Binder design against an FHA domain-containing protein

The target is an FHA domain-containing protein from Phycisphaerae bacterium.

Target sequence: MASLLIISGPNDGEFYSIKGDTLIGRGDDCTIQIADERASRHHSKVVIDSSVMVPGTNVAKKRFILSDMGSSNGTYSNGSPIDGEQVLKDGQTIGIGGTTILFTTRDYTTAEEALEEITNIGQGTLADAPSHWPMSDSWREERTVTD

Starting minibinder sequence: RRYRADSKEELVAFARRNFRALREEARRRGVRELAFEYRDAEDGRPVRARVQLIELKGLALVLLNDEKRGNQPLYVFRLQ

Co-folded model of the target and the binder:
Amino acid sequence: MASLLIISGPNDGEFYSIKGDTLIGRGDDCTIQIADERASRHHSKVVIDSSVMVPGTNVAKKRFILSDMGSSNGTYSNGSPIDGEQVLKDGQTIGIGGTTILFTTRDYTTAEEALEEITNIGQGTLADAPSHWPMSDSWREERTVTD
Amino acid sequence: RRYRADSKEELVAFARRNFRALREEARRRGVRELAFEYRDAEDGRPVRARVQLIELKGLALVLLNDEKRGNQPLYVFRLQ
């Protein structure tokens, strides 16, 4: 099972299960219609590749393949423009204009369920490091924001 | 300008502690992502990364987009 969660842009918080070939864009004929002005009408497509079987079973080993549909601004995978097709991996992002979409193969049914699980994983990977940083003039930020 | 860190973990910790300030900076510059550089743990070489800071449903999401790798970690923490 795989899902797309829009985490940034006009449609943030929207959640979609991938049930078939998924066209993403501003067009009203898209599977996932986004309101992003920088997206093309038919911007990106995710297709399910089921051509390989799980060893020892009749169950297909599904791969999810991202491609750009000739968009004006390109389709981005993990922040880099894609050239041709790319196999999606759990936890990666898709960039379409100002819209950022998270791809996951975990068994979620709602955006809240997905965000809760991601919160647990992410907090387990963040360290409470000391506040000072490696010395570098180009990025050391002394600005403090108190909430 | 580009933010530099000695590791991916240090980059993420910096982004967490300065989340709102960095988000405001990106907004003021009119950009979606801020430029970072961290030292790759495997070969010790600098890796360019773009960091997107997203607030969604009371959560802070730090997206680290490594220009050379297919997968990027997503880091999530609760806003205070």

Nothing here is measured experimentally; all structures and binding effects are computed predictions.

Round 1 makes the binder changes Arg69→Leu and Asn71→Gln. Both old residues graze target Asn78, and Asn71 also brushes target Lys89 and Asp90. The pair is predicted to be harmless but no help, so the starting design remains the reference, the best design so far and the basis for the next round. The binder shifts, with Gln71 grazing Asn78 and Leu69 making no lasting contact.

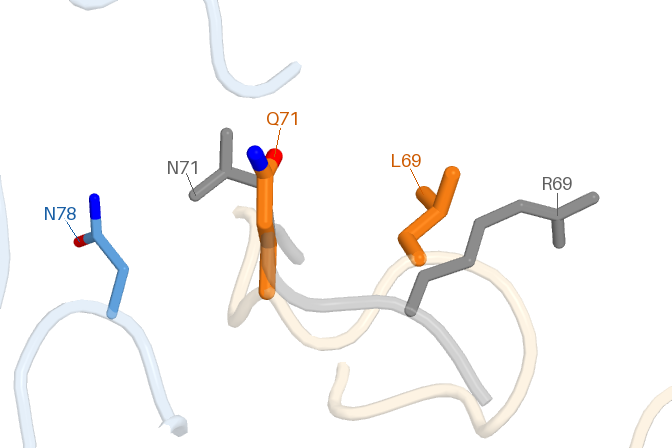
Arg69→Leu and Asn71→Gln near target Asn78, with the old binder laid onto the new pose, old side chains gray, new ones orange and target residues blue. The close-ups each come from a single predicted structure, whose polar contacts are dashed; the text counts only contacts that most of the models share.

Round 2 tries Arg20→Ala, Gly70→Ala and Arg78→Leu in the binder. Gly70 lightly touches target Asn78, while neither arginine has a steady target partner. The set is predicted to diminish binding and is dropped. The model cannot place this variant reliably, so contacts offer no explanation.

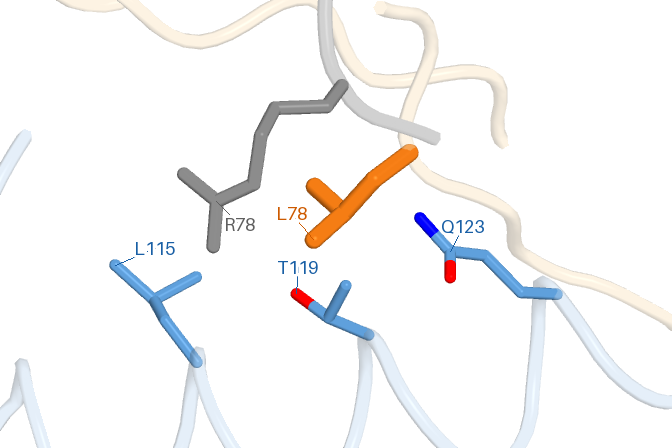
Binder Arg78→Leu, overlaid on the earlier pose beside target Leu115, Thr119 and Gln123.

Round 3 combines Arg32→Glu with Asn71→Gln. Loop residue Arg32 rests against target Gly98 and hydrogen-bonds to target Thr100; Asn71 has the faint contacts already described. Predicted binding is about unchanged, and the reference stays. In a shifted pose, Glu32 only skims Gly98, while Gln71 meets target Asn78 and hydrogen-bonds to target Thr93. Binder Arg1 gains a backbone hydrogen bond with target Val145 as binder Arg4 loses one to target Trp139. Gains and losses may cancel.

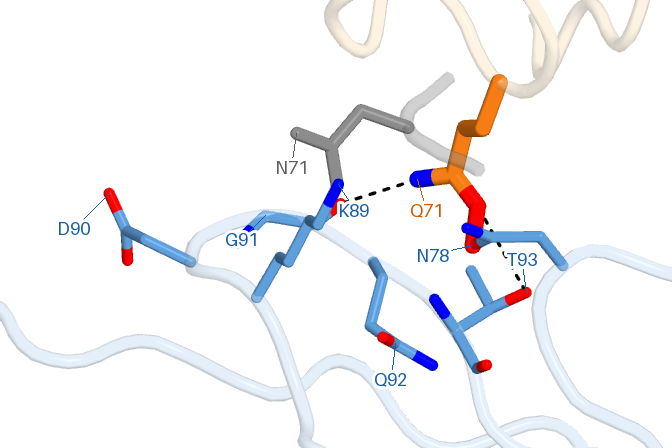
Asn71→Gln with target Asn78 and Lys89 through Thr93.

Round 4 introduces Asp6→Ala in a loop and Leu11→Phe in the first helix, where neither old residue holds a target contact. By the model, the variant is about as likely to bind as the reference, and it is not kept. Its pose is too uncertain to interpret.

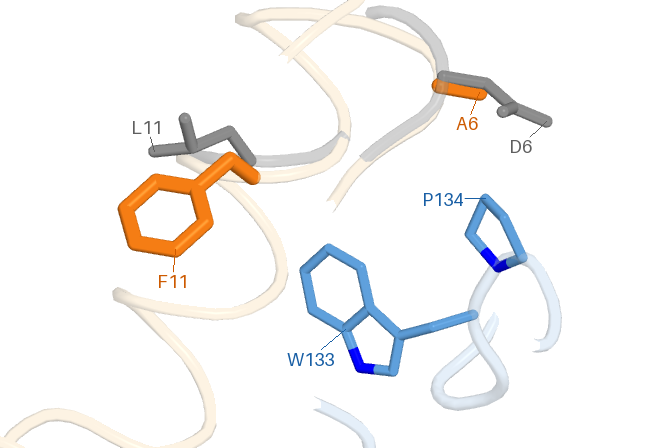
Asp6→Ala and Leu11→Phe, overlaid on the earlier pose beside target Trp133 and Pro134.

Round 5 makes Lys57→Arg and Leu59→Val. Lys57, in the loop between the second and third strands, grazes target Gly13, and Leu59 lies against target Leu115. The pair is predicted to boost binding and gives the new reference. Arg57 forms a salt bridge with target Glu112 and a hydrogen bond to the Gly13 backbone, while Val59 still meets Leu115. As the pose shifts, binder Leu56 reaches Gly13 and binder Gln72 hydrogen-bonds to target Gly79 and Thr93, though binder Arg4 and Arg32 lose contacts. Arginine's broad guanidinium group plausibly suits this site better than lysine's amine, but the two changes are not separated.

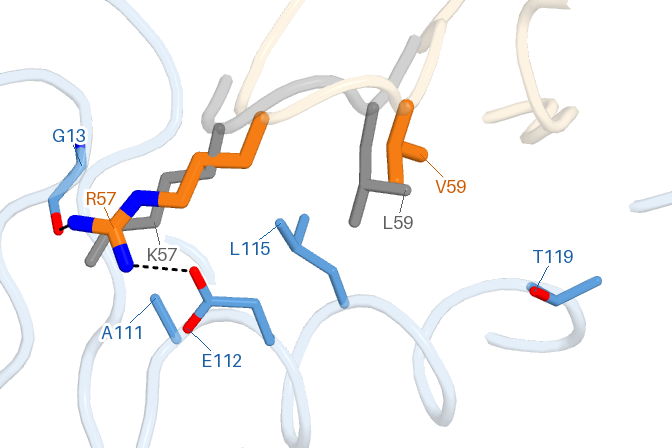
Lys57→Arg and Leu59→Val with target Gly13, Glu112, Leu115 and Thr119.

Round 6 pairs Leu61→Phe with Pro73→Asp. On the third strand, Leu61 only just reaches target Ile7 and Leu115; on the fourth, Pro73 sits against target Gln123. The variant is far more likely to bind, by the model, and becomes the reference. Phe61 packs against both Ile7 and Leu115, whereas Asp73 has no steady partner. Some contacts lapse, including the bond from binder Gln72 to target Gly79. The larger ring probably fills hydrophobic space that leucine leaves open, although Asp73 may also contribute.

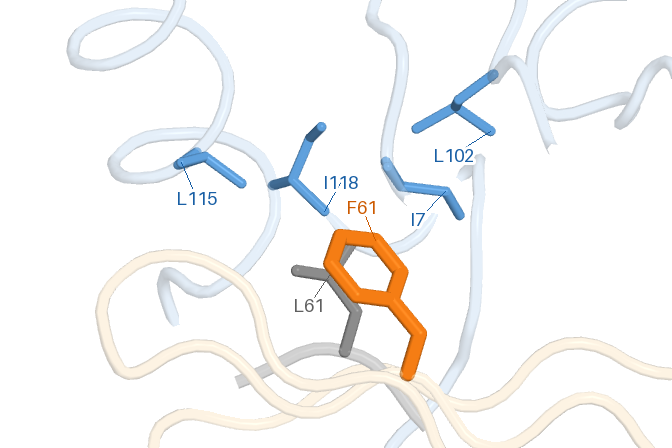
Leu61→Phe among target Ile7, Leu102, Leu115 and Ile118.

Round 7 tests Asn18→Trp, Leu63→Ser and Arg78→Lys. Asn18 has no stable target contact, Leu63 leans on target Thr93, and binder Arg78 now hydrogen-bonds to target Thr119. The combination is predicted to be harmful and is set aside. Trp18 finds target Trp133, but Ser63 loses Thr93 and Lys78 merely brushes Thr119. These losses on the strands may outweigh the new aromatic contact.

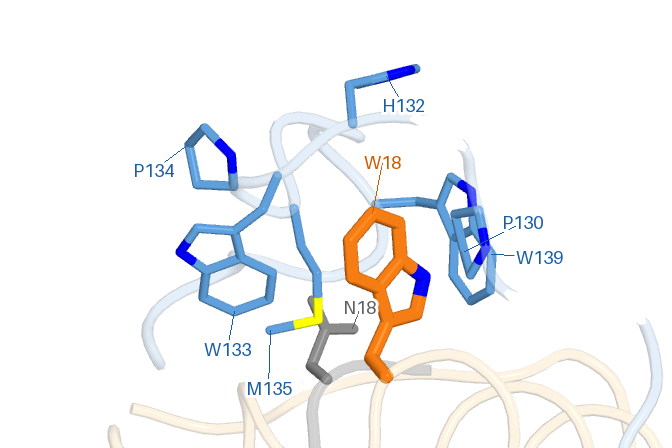
Asn18→Trp near target His132, Trp133, Pro134 and Trp139.

Round 8 brings Ala5→Phe in a loop, with Gly70→Arg and Asn71→Glu on the fourth strand. Of the old residues, only Gly70 has even a light contact, with target Ser80. Together the changes are predicted to be helpful, and all enter the reference. Phe5 has no steady partner, Arg70 grazes Ser80, and Glu71 grazes target Asn78. Such faint contacts do not explain the gain.

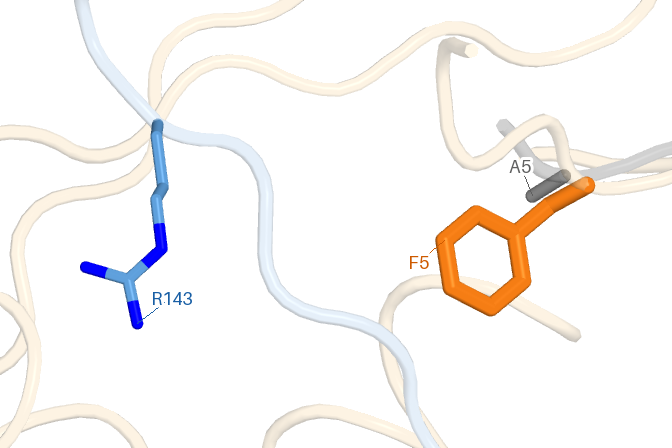
Ala5→Phe with target Arg143.

Round 9 applies Arg16→Phe, Glu25→Thr and Arg57→Glu. In the helix, Arg16 currently lacks a stable contact and Glu25 skims target Trp139; Arg57 engages target Gly13, Glu112 and Leu115. The set is predicted to diminish binding sharply and is discarded. Glu57 retains only Leu115, Phe16 brushes target Trp133, and Thr25 has no lasting partner. The pose moves, and binder Tyr3 leaves Trp139. Replacing the salt bridge with a like charge near Glu112 is a likely cause, though it is not isolated.

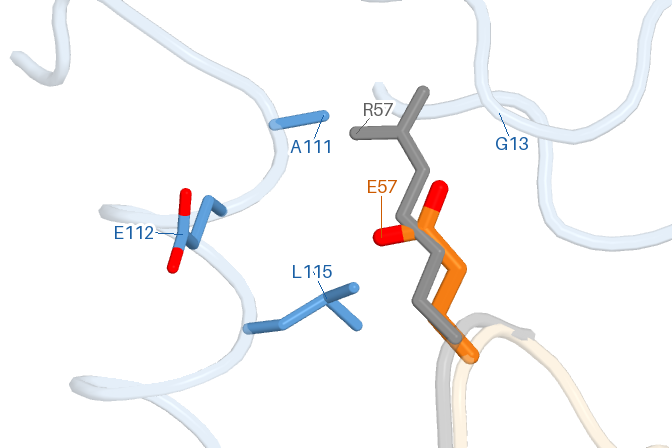
Arg57→Glu with target Gly13, Ala111, Glu112 and Leu115.

Round 10 makes Leu56→Tyr and Phe77→Met. Leu56, on the second strand, nestles among target Ile7, Asp12, Gly13 and Leu115, while Phe77 grazes target Thr119. By the model, this design is much less likely to bind, so the reference stands. Tyr56 loses Ile7, the binder shifts, and its Arg57 and Tyr75 let go of target Gly13 and Gly124, respectively. New contacts from Met77 to target Leu126 and from binder Arg50 to target Gly79 apparently do not compensate. Tyrosine may be too bulky for leucine's niche.

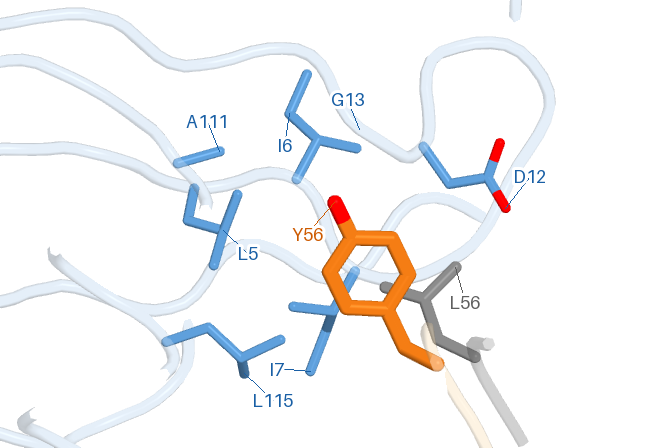
Leu56→Tyr with target Ile7, Asp12, Gly13 and Leu115.

Round 11 couples Glu9→Gln, at a helix position without steady target contact, with Leu56→Asn in that same niche. The pair is predicted to be very harmful and is not retained. Gln9 remains unengaged. Asn56 hydrogen-bonds to the backbone of target Ile7 but gives up leucine's packing, and binder Val59 loses target Leu115. A polar bond seems a poor exchange for hydrophobic contact here, even at similar side-chain size.

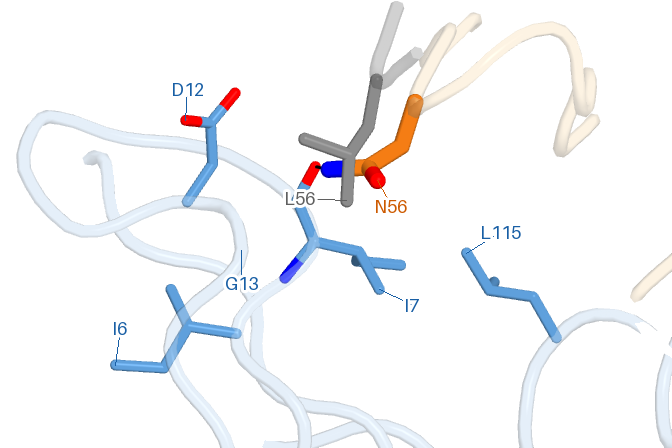
Leu56→Asn with target Ile6, Ile7, Asp12, Gly13 and Leu115.

Round 12 tries Ala13→Glu, Arg57→Leu and Gln72→Glu. Ala13 has no regular partner, Arg57 contacts target Gly13, Glu112 and Leu115, and Gln72 lies on target Asn78 while hydrogen-bonding to target Thr93. The changes are predicted to diminish binding greatly and are dropped. In the altered pose, Glu13 stays unengaged, Glu72 preserves glutamine's contacts, and binder Tyr3 reaches target Glu142. Leu57 keeps only Leu115, suggesting that arginine's polar bonds are missed, although the added negative charges could also matter.

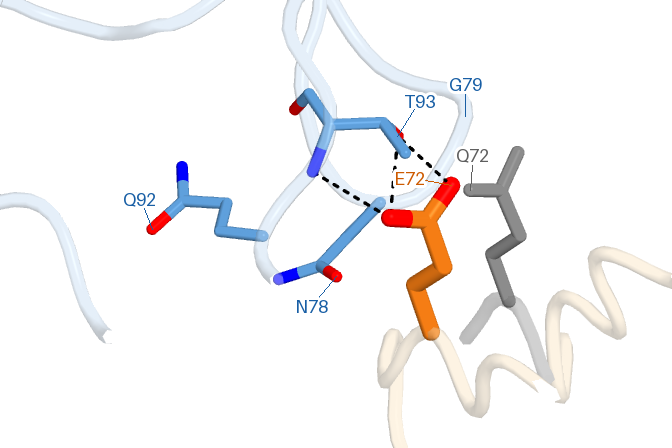
Gln72→Glu with target Asn78, Gly79, Gln92 and Thr93.

Round 13 combines Glu25→Leu, Ala35→Met and Leu56→Arg. Glu25 brushes target Trp139, Ala35 has no steady contact, and Leu56 occupies its niche by target Ile7 and Leu115. The model rates the variant far less likely to bind, and the reference is kept. No reliable pose emerges. A long, charged side chain may be ill suited to that niche, but there are no contacts to confirm this.

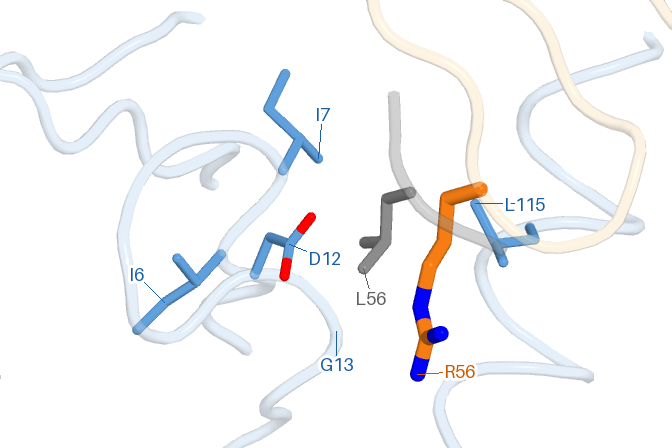
Leu56→Arg with target Ile6, Ile7, Asp12, Gly13 and Leu115.

Round 14 makes the single change Asn65→His on the third strand, where asparagine lightly touches target Asn78 and Gly79. It is predicted to boost binding and joins the reference. His65 hydrogen-bonds to the Asn78 backbone and rests on Gly79, and the adjusted pose lets binder Arg50 bond to the Gly79 backbone. The gain belongs to this change, probably because the imidazole ring offers the target loop both a packing surface and a polar partner.

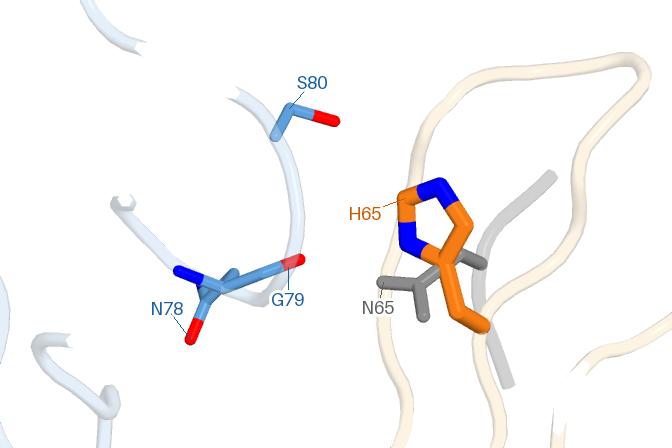
Asn65→His with target Asn78, Gly79 and Ser80.

Round 15 changes binder loops through Arg2→Lys, Arg4→Gly and Arg32→Phe. The first two have no stable contacts, and Arg32 now only skims target Gly98. The set is predicted to be harmless, without benefit, and is not carried forward. The pose shifts and Phe32 settles against target Arg38 and Gly98, while Lys2 and Gly4 stay unengaged. Extra packing here appears to count for little.

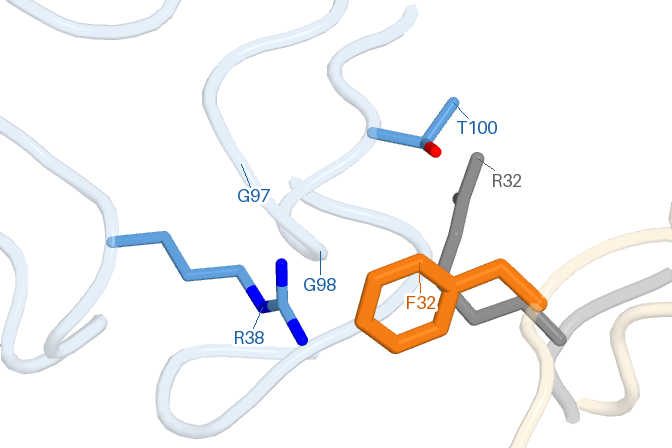
Arg32→Phe with target Arg38, Gly97, Gly98 and Thr100.

Round 16 pairs Arg2→Val with Arg57→Leu. Arg2 lacks a steady partner, whereas Arg57 forms its salt bridge with target Glu112 and lies against target Leu115. The pair is predicted to be strongly harmful and is rejected. The binder shifts, and Leu57 retains Leu115 without the salt bridge. Since Val2 is also unengaged, the lost charge pairing is the likeliest cause.

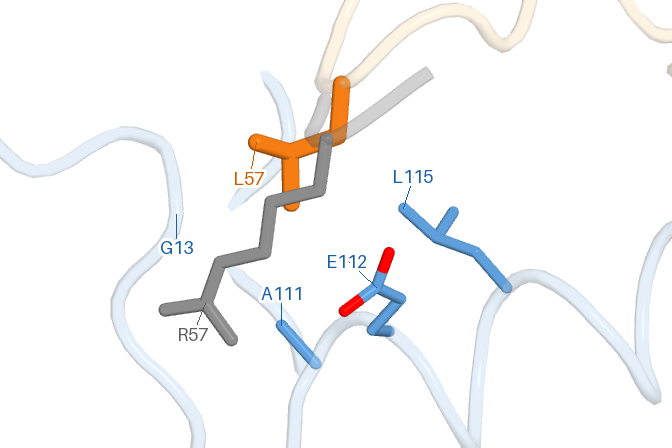
Arg57→Leu with target Gly13, Ala111, Glu112 and Leu115.

Round 17 tests Arg17→Lys, Arg57→Met and Gln72→Lys. Arg17 has no lasting contact, Arg57 engages target Glu112 and Leu115, and Gln72 meets target Asn78 and Thr93. Binding is far less likely, by the model, and the reference holds. Met57 lies against target Ala111 and Leu115, Lys72 contacts target Asn78 and Gly79 but loses Thr93, and Lys17 grazes target Ser131. The shifted pose adds contacts elsewhere but breaks the hydrogen bonds of binder Arg50 and His65. The missing salt bridge again seems important, though these other losses may share the blame.

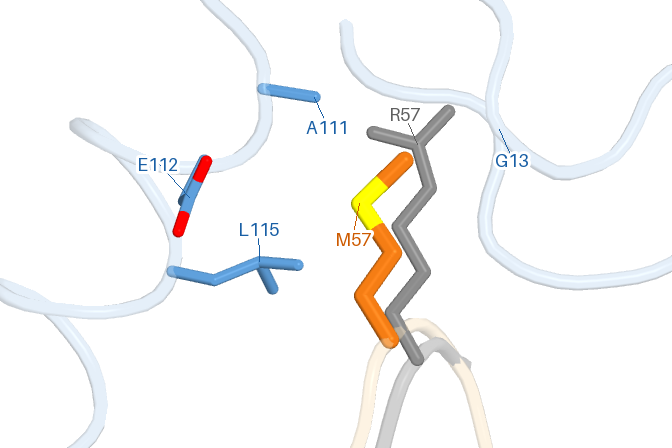
Arg57→Met with target Gly13, Ala111, Glu112 and Leu115.

The best design overall is the reference from round 14, carrying Ala5→Phe, Lys57→Arg, Leu59→Val, Leu61→Phe, Asn65→His, Gly70→Arg, Asn71→Glu and Pro73→Asp. By the model, it is far more likely to bind than the start, and its interface is confidently predicted.

Final sequence: RRYRFDSKEELVAFARRNFRALREEARRRGVRELAFEYRDAEDGRPVRARVQLIELRGVAFVLLHDEKRREQDLYVFRLQ

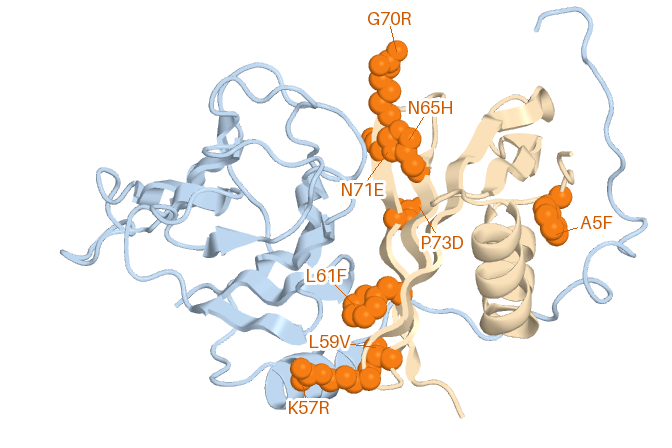
The final complex, with the target pale blue, the binder pale orange and side chains that differ from the start as orange spheres.

The predictions favor a hydrophobic strand surface over target Ile7 and Leu115. Binder Ile54, Leu56, Val59 and Phe61 supply it, with binder Val76 against target Ile118. Position 61 appears to suit an aromatic ring, and position 56 a medium-sized aliphatic side chain. Beside them, the predictions favor arginine at binder position 57, paired with target Glu112.

Around target Asn78, Gly79 and Thr93, the favored side chains combine packing with hydrogen bonding. Binder His65 has the clearest support, accompanied by binder Arg50, Leu63 and Gln72. Binder Tyr3 and Arg16 add contacts with target Trp139 and Leu126, respectively, while binder position 32 seems tolerant of very different chemistry.

The predictions argue against tyrosine, asparagine or arginine at binder position 56, against glutamate, leucine or methionine at 57 and, more tentatively, against serine at 63. Each of these comes with other changes, but every variant that gives up Leu56 or Arg57 is predicted to bind far less well, whatever contacts it gains elsewhere.